Researcher: The target is Gem-associated protein 6, part of the SMN complex, and the binder is a nanobody. Both are numbered sequentially along the chain, without an antibody scheme.

Target sequence: MNEWMKKGPLEWQDYTYKAVSVTASDKEYKGWVLTTDPVSANIVLVNFLEDGSMSVTGIMGHAVQTVEIVNEGDHSVREKLMHLFMSGDCKAYSPEDLEKRKNSLKKWLEKNHIPITEQRDSRKTLCVAGVLTIDPPYGPENCNSSNEIILSRVQDLIQGHLEASQ

Starting nanobody: QVQLQESGGGLEQPGGSLRLSCATSGVISIPNRMGWYRQAPGKQRELVATFTRDGITNYADFVEGRFTISRDNAKNTVYLQMNGLRPEDTAVYYCHASYDTDGGGVYELYWGQGTQVTVSS

Modelled complex:
Amino acid sequence: MNEWMKKGPLEWQDYTYKAVSVTASDKEYKGWVLTTDPVSANIVLVNFLEDGSMSVTGIMGHAVQTVEIVNEGDHSVREKLMHLFMSGDCKAYSPEDLEKRKNSLKKWLEKNHIPITEQRDSRKTLCVAGVLTIDPPYGPENCNSSNEIILSRVQDLIQGHLEASQ
Amino acid sequence: QVQLQESGGGLEQPGGSLRLSCATSGVISIPNRMGWYRQAPGKQRELVATFTRDGITNYADFVEGRFTISRDNAKNTVYLQMNGLRPEDTAVYYCHASYDTDGGGVYELYWGQGTQVTVSS
Repeated sequence: MNEWMKKGPLEWQDYTYKAVSVTASDKEYKGWVLTTDPVSANIVLVNFLEDGSMSVTGIMGHAVQTVEIVNEGDHSVREKLMHLFMSGDCKAYSPEDLEKRKNSLKKWLEKNHIPITEQRDSRKTLCVAGVLTIDPPYGPENCNSSNEIILSRVQDLIQGHLEASQ
Repeated sequence: QVQLQESGGGLEQPGGSLRLSCATSGVISIPNRMGWYRQAPGKQRELVATFTRDGITNYADFVEGRFTISRDNAKNTVYLQMNGLRPEDTAVYYCHASYDTDGGGVYELYWGQGTQVTVSS
């Protein structure tokens, strides 16, 4: 377990909305921390370019070598980042919205050759052959499995779907 | 560094057509996904269409068969053919590309600066 992963969720949160330099796989990645995943220690970085373009870099926690804060940020940057982060996560979902999210994810996973069933007697949980479940509101954080390889693959697919839906 | 250059936006009448282009430079590899999003004033950015490396297309429900995404591999360019334009299609259209790095645990997403599409009401 690397030094970054040893820090824990409270320390990872201290990096949120700050500009960092991350060394991972012998390469340097710079950007503003949008979020960290409290289970995997994954880091999501954002860069805003002067021509109006934007990049997002996802770095798996196990790949991190070093993380250094290079700018504490200001109110303007924090507002931009909070807007990006909060756009779907804090919103109460209506039953119609949840149904749309479920069906959209189901189609996406089927397009990626992931067999999906829906449980009838629960909160409409999606299931991959008894190995993994995806609960409402059907984000990466709502996946549950004891198989970490399947869990990681499905979470990556959901992340790609959410980015395509943005 | 990867750069996305959108073009082809403009002003059009309802029922008209536009063709958006997105050229990729700075990287010669094929993206895992490429596509188009749009953002109207005061609204969240929303998916319009995507195209995967494997040739799988995905369209938002509001497209209703009016738009077609295509790719010119020789030029690393993705197009969005927009037919039957409506006033509600008015938005800034953004090109998006995603690249999965090797199994080393990093992925990268890129957004262009956007091109304005305006459909008169």

Where is the site?

Modeller: Mainly along the target strand from Gly52 to Ile59. The nanobody's CDR3 and adjoining framework lie against it, making backbone hydrogen bonds to target Met54, Val56, Gly58 and Met60. Every structure and every effect on binding here comes from prediction, not measurement.

Researcher: The first round is L109E, in CDR3. Leu109 packs against target Val56 and shares a backbone hydrogen bond with it. What happens?

Modeller: The modelled interaction gets stronger, and this becomes the current lead. The pose shifts, and Glu109 keeps the backbone bond without the packing. A polar side chain may suit this spot better, though no new contact explains the gain.

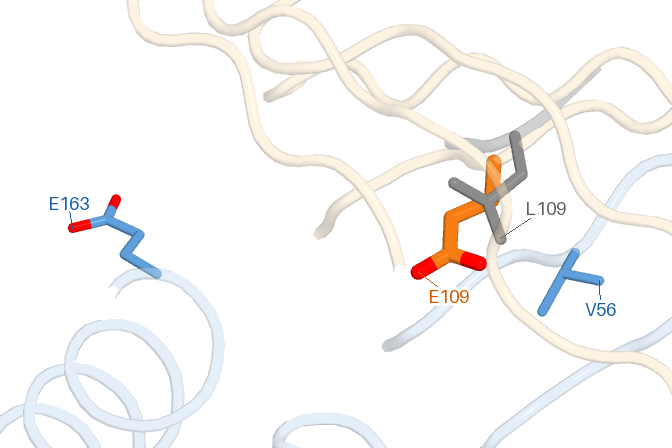
L109E near target Val56 and Glu163, with the old side chain gray, the new one orange and target residues blue. Dashes in these pictures mark polar contacts in a single prediction; the description keeps to bonds found in a majority of the models.

Researcher: Next door, Tyr110 rests on target Ser55. What does Y110R do?

Modeller: Predicted binding is essentially unchanged, so the tyrosine stays. Arg110 also rests on Ser55, in a shifted pose, which suggests that this contact needs no aromatic ring.

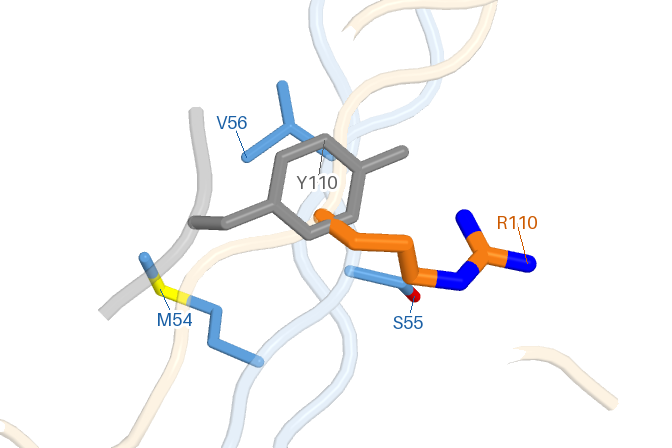
Y110R beside target Met54, Ser55 and Val56.

Researcher: CDR3's Tyr107 packs on target Gly58 and Met60, with a backbone bond to Gly58. And Y107G?

Modeller: That is expected to reduce affinity sharply, and it is dropped. The complex can no longer be placed with confidence. Glycine removes the ring and loosens the backbone, and either could undermine pairing with the strand.

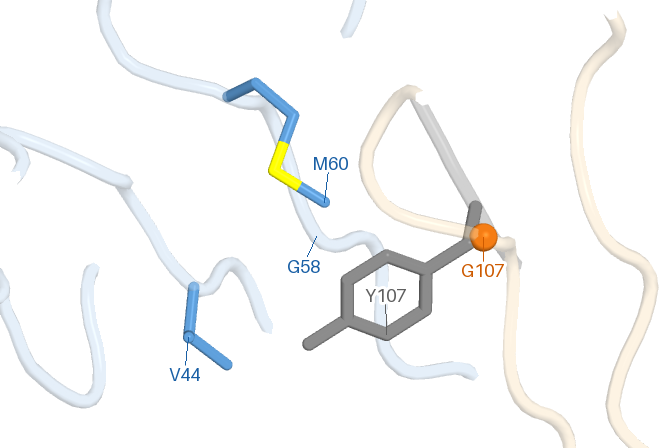
Y107G laid onto the earlier pose, with target Val44, Gly58 and Met60.

Researcher: What about E108T? In CDR3, Glu108 lies against target Thr57 and hydrogen-bonds to it.

Modeller: The modelled interaction holds about steady, and the current lead stands. The pose moves, and Thr108 only grazes target Ser55, Val56 and Thr57. The hydrogen bond appears dispensable.

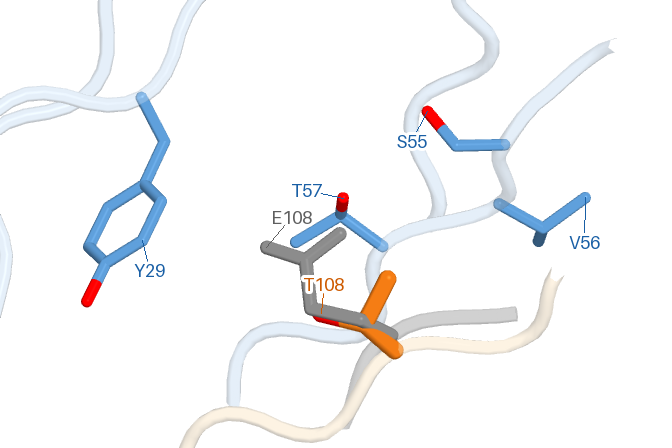
E108T with target Tyr29, Ser55, Val56 and Thr57.

Researcher: E108D shortens that same Thr57 partner but keeps its charge. How does it fare?

Modeller: Predicted binding is reduced, so it is set aside. Asp108 still bonds to Thr57 but no longer packs on it, and in the shifted pose framework Gln44 meets target Ser87. Holding a charge closer to the paired backbones may be unfavorable.

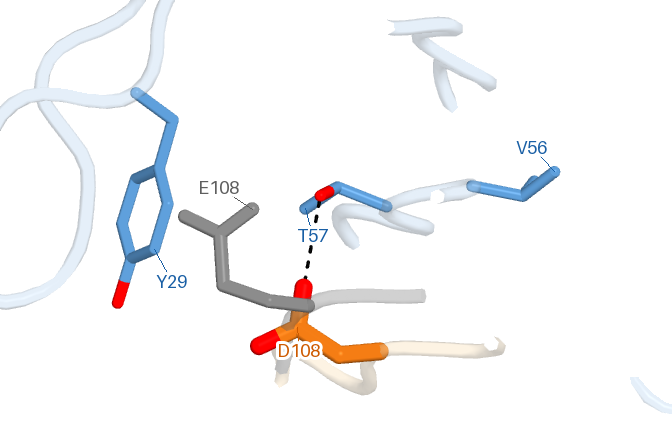
E108D with target Tyr29, Val56 and Thr57.

Researcher: Over in CDR2, Asn58 has no consistent contact with the target. What comes of N58F?

Modeller: No real change in affinity is predicted, and Asn58 remains. The phenylalanine merely brushes target Gln155, probably burying too little surface to matter.

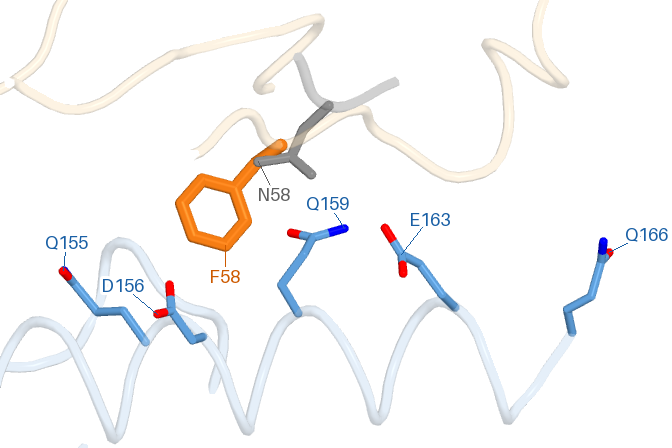
N58F near target Gln155, Asp156, Gln159, Glu163 and Gln166.

Researcher: Now Y107W, replacing the tyrosine that lies over target Gly58 and Met60?

Modeller: The modelled interaction gets much stronger, making L109E+Y107W the current lead. Trp107 keeps the backbone bond and packing at Gly58, though not the Met60 contact, while nanobody Gln44 gains a hydrogen bond to the backbone of target Met86. A target glycine leaves the strand's surface open, and the broad indole plausibly covers it better.

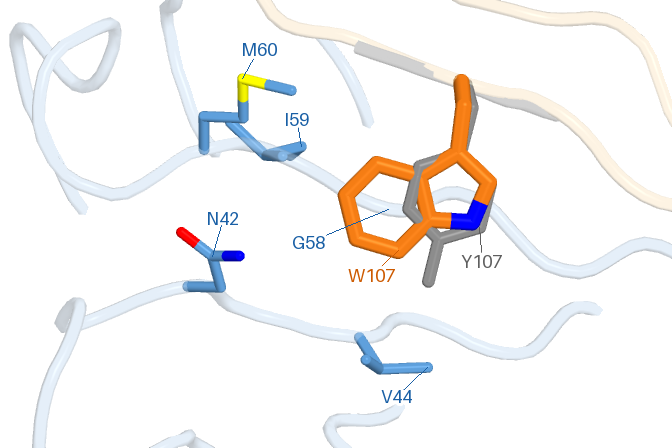
Y107W with target Asn42, Val44, Gly58, Ile59 and Met60.

Researcher: Y110F takes the hydroxyl off the tyrosine touching target Ser55. Does that matter?

Modeller: Predicted binding stays level, and the replacement is not kept. Phe110 touches Ser55 as before. Nanobody Gln44 loses its bond to target Met86, so that bond probably doesn't account for the tryptophan's benefit.

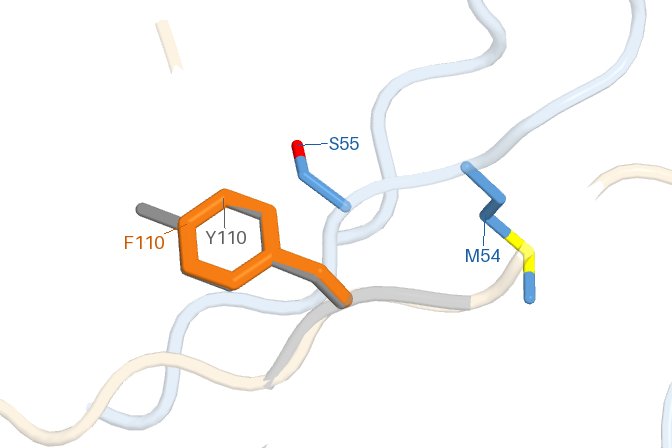
Y110F by target Met54 and Ser55, with the old binder laid onto the new pose.

Researcher: Glu109 holds target Val56 through its backbone alone. What is the result of E109Y?

Modeller: A large loss of affinity is expected, so glutamate stays. Tyr109 keeps the backbone bond and packs on Val56, but the pose shifts and nanobody Glu108 loses its bond to target Thr57. Like leucine, tyrosine adds packing yet does worse, suggesting that this position prefers charge or polarity to hydrophobic bulk.

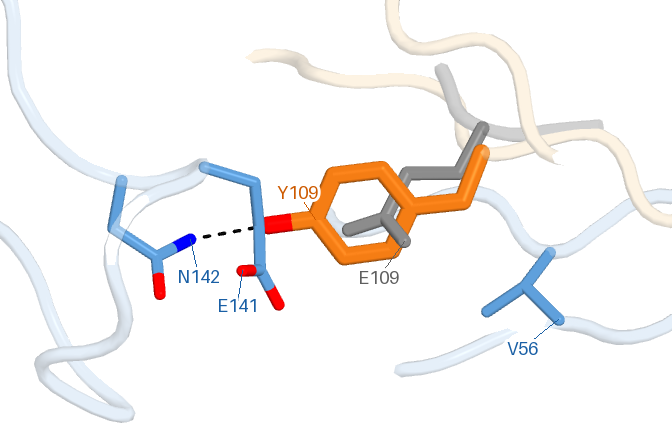
E109Y with target Val56, Glu141 and Asn142, the old binder laid onto the new pose.

Researcher: Back to Glu108, with its packing and hydrogen bond at target Thr57. What of E108S?

Modeller: The modelled interaction is about as strong as before, and the current lead holds. Ser108 just skims target Val56, and nanobody Gln44 lets go of target Met86. Meanwhile Trp107 gains packing on target Asn42 and Ile59, and Glu109 on Val56, so gains and losses may cancel.

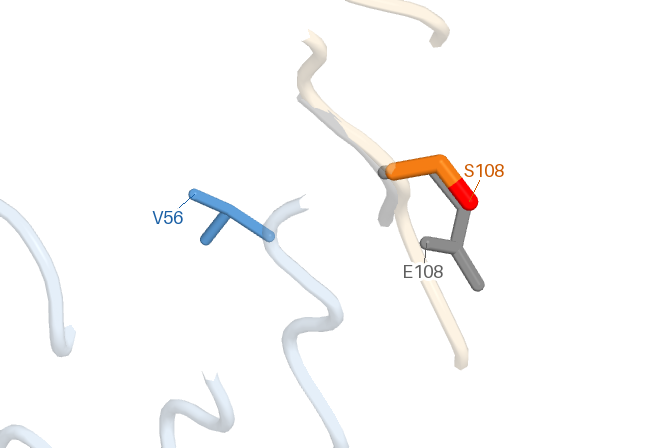
E108S beside target Val56, with the old binder laid onto the new pose.

Researcher: And E108N, putting an amide where that glutamate meets Thr57?

Modeller: This is expected to enhance affinity, and it joins the current lead. Asn108 hydrogen-bonds to Thr57, and Trp107 now also packs on target Asn42, Ile59 and Met60, although Gln44's bond to target Met86 goes. Asparagine may succeed by keeping the Thr57 bond without a charge, since serine and threonine lose the bond and aspartate is charged. Aspartate and threonine were tried before Trp107 arrived, however, so the comparison is imperfect.

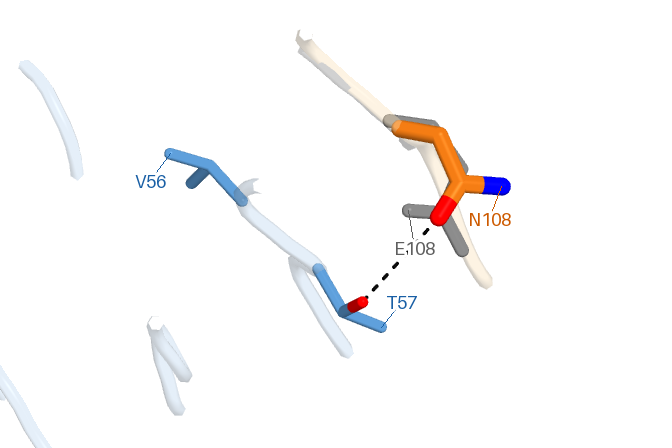
E108N with target Val56 and Thr57, the old binder laid onto the new pose.

Researcher: In CDR1, Arg33 leans on target Ser122. How does R33L turn out?

Modeller: The modelled interaction gets weaker, so arginine is retained. Leu33 touches target Pro95 instead. Nanobody Leu47 picks up target Ser122, and nanobody Asp61 packs and backbone-bonds with target Arg120, but Trp107 loses target Asn42 and Met60. The long, polar arginine may help seat the nanobody in a way that suits the tryptophan.

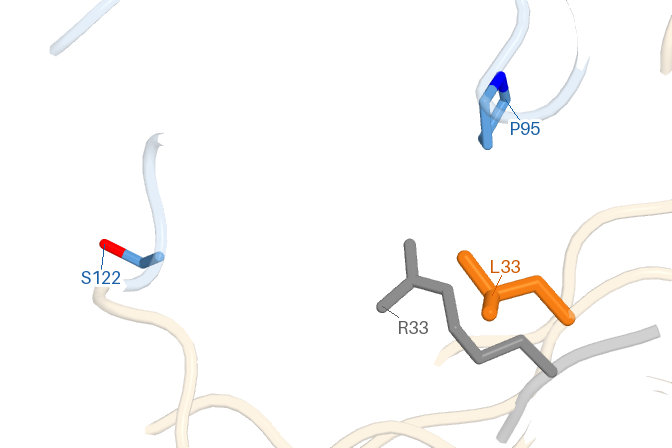
R33L with target Pro95 and Ser122.

Researcher: CDR3's Val106 nestles against target Tyr29 and Ile59. What follows from V106W?

Modeller: Predicted binding is greatly reduced, and valine stays. Trp106 reaches Tyr29 but not Ile59. As the pose shifts, Trp107 also loses Ile59, and nanobody Gly104 loses its backbone bond to target Ser25. The space likely fits a compact hydrophobic group, with an indole pushing the loop out of place.

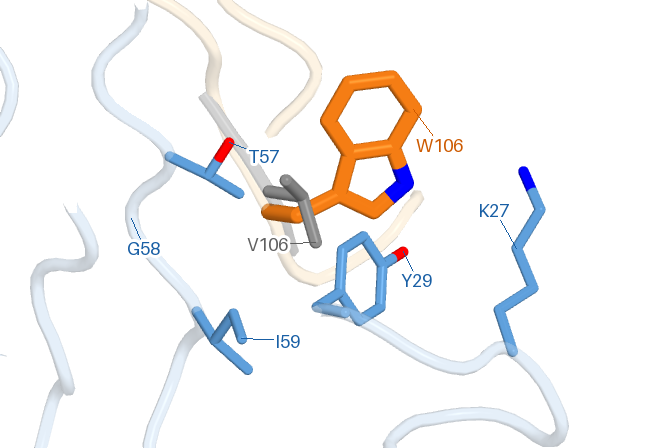
V106W with target Lys27, Tyr29, Thr57, Gly58 and Ile59.

Researcher: Y110F comes up again, now alongside Asn108, with Tyr110 still on target Ser55. What happens this time?

Modeller: Expected affinity is again much the same, and the current lead keeps tyrosine. Phe110 preserves the Ser55 contact, so the hydroxyl seems to add little in either setting.

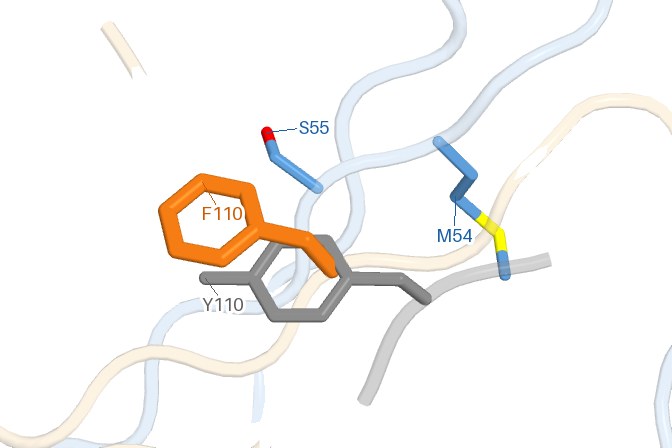
Y110F next to target Met54 and Ser55.

Researcher: Thr101, in CDR3, packs on target Glu96 and hydrogen-bonds to it. What about T101S?

Modeller: Predicted binding is about unchanged, so threonine remains. Ser101 bonds to Glu96 through backbone, and nanobody Gln44 and Leu47 gain target Ser87 and Ser122, respectively. Against that, nanobody Asp100 comes near the like-charged Glu96, Trp107 loses target Asn42, and Asn108 loses its bond to target Thr57. These changes may offset one another.

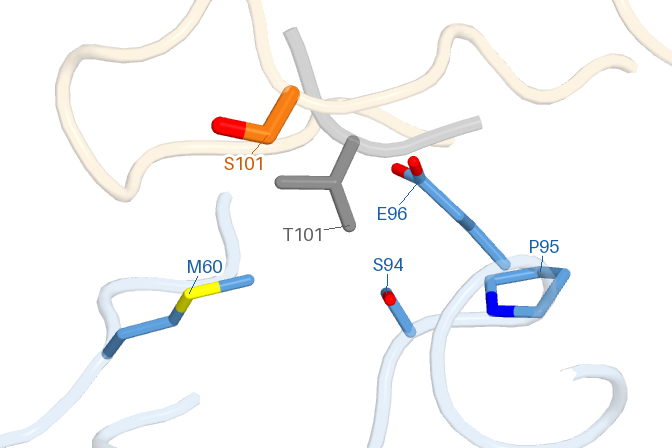
T101S with target Met60, Ser94, Pro95 and Glu96.

Researcher: E109L restores the starting leucine where Glu109 backbone-bonds to target Val56. What is the effect?

Modeller: The modelled interaction gets far weaker, and glutamate is kept. Leu109 retains the bond and packs on Val56, but the pose shifts. Framework Arg45 comes off target Phe85, and Trp107 off target Asn42 and Ile59. As with tyrosine, local packing seems to come at the expense of the wider fit.

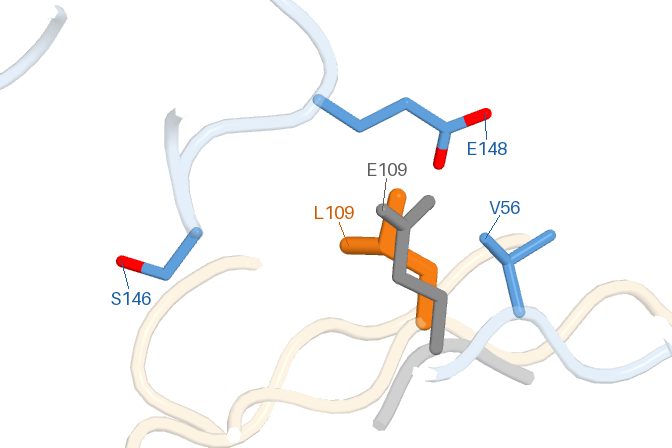
E109L with target Val56, Ser146 and Glu148, the old binder laid onto the new pose.

Researcher: Which design is best overall?

Modeller: Y107W+E108N+L109E, which has a confidently modelled interface and far stronger predicted binding than the start.

Final nanobody: QVQLQESGGGLEQPGGSLRLSCATSGVISIPNRMGWYRQAPGKQRELVATFTRDGITNYADFVEGRFTISRDNAKNTVYLQMNGLRPEDTAVYYCHASYDTDGGGVWNEYWGQGTQVTVSS

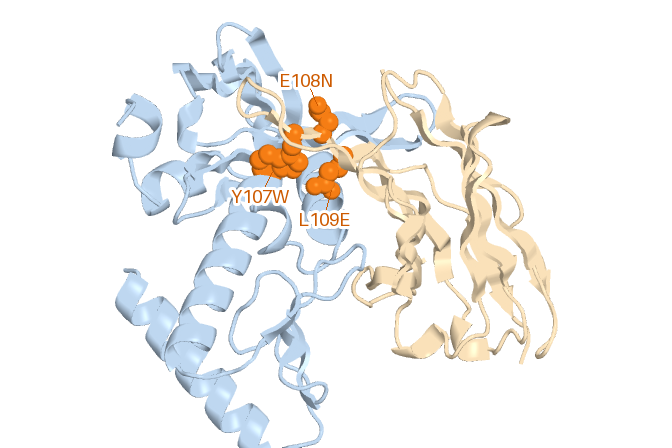
The whole final complex, with the target pale blue, the nanobody pale orange and side chains that differ from the start as orange spheres.

Researcher: So what does this target want from a binder?

Modeller: The predictions favor a loop paired along its strand, with nanobody Gly105, Trp107, Glu109 and Trp111 backbone-bonded to target Met60, Gly58, Val56 and Met54, respectively.

On the nanobody, they favor a large aromatic at 107, where tryptophan ends up covering target Asn42, Gly58 to Met60, and Tyr93 to Pro95. They also favor compact valine at 106 against target Tyr29 and Ile59, a neutral amide at 108 facing target Thr57, glutamate at 109, and arginine at 33 by target Ser122. Nanobody positions 58, 101 and 110 tolerate the replacements tried, without gain.

The choices predicted to weaken binding are glycine at 107, tryptophan at 106, aspartate at 108, leucine at 33, and leucine or tyrosine at 109, even though those last two add packing on the strand.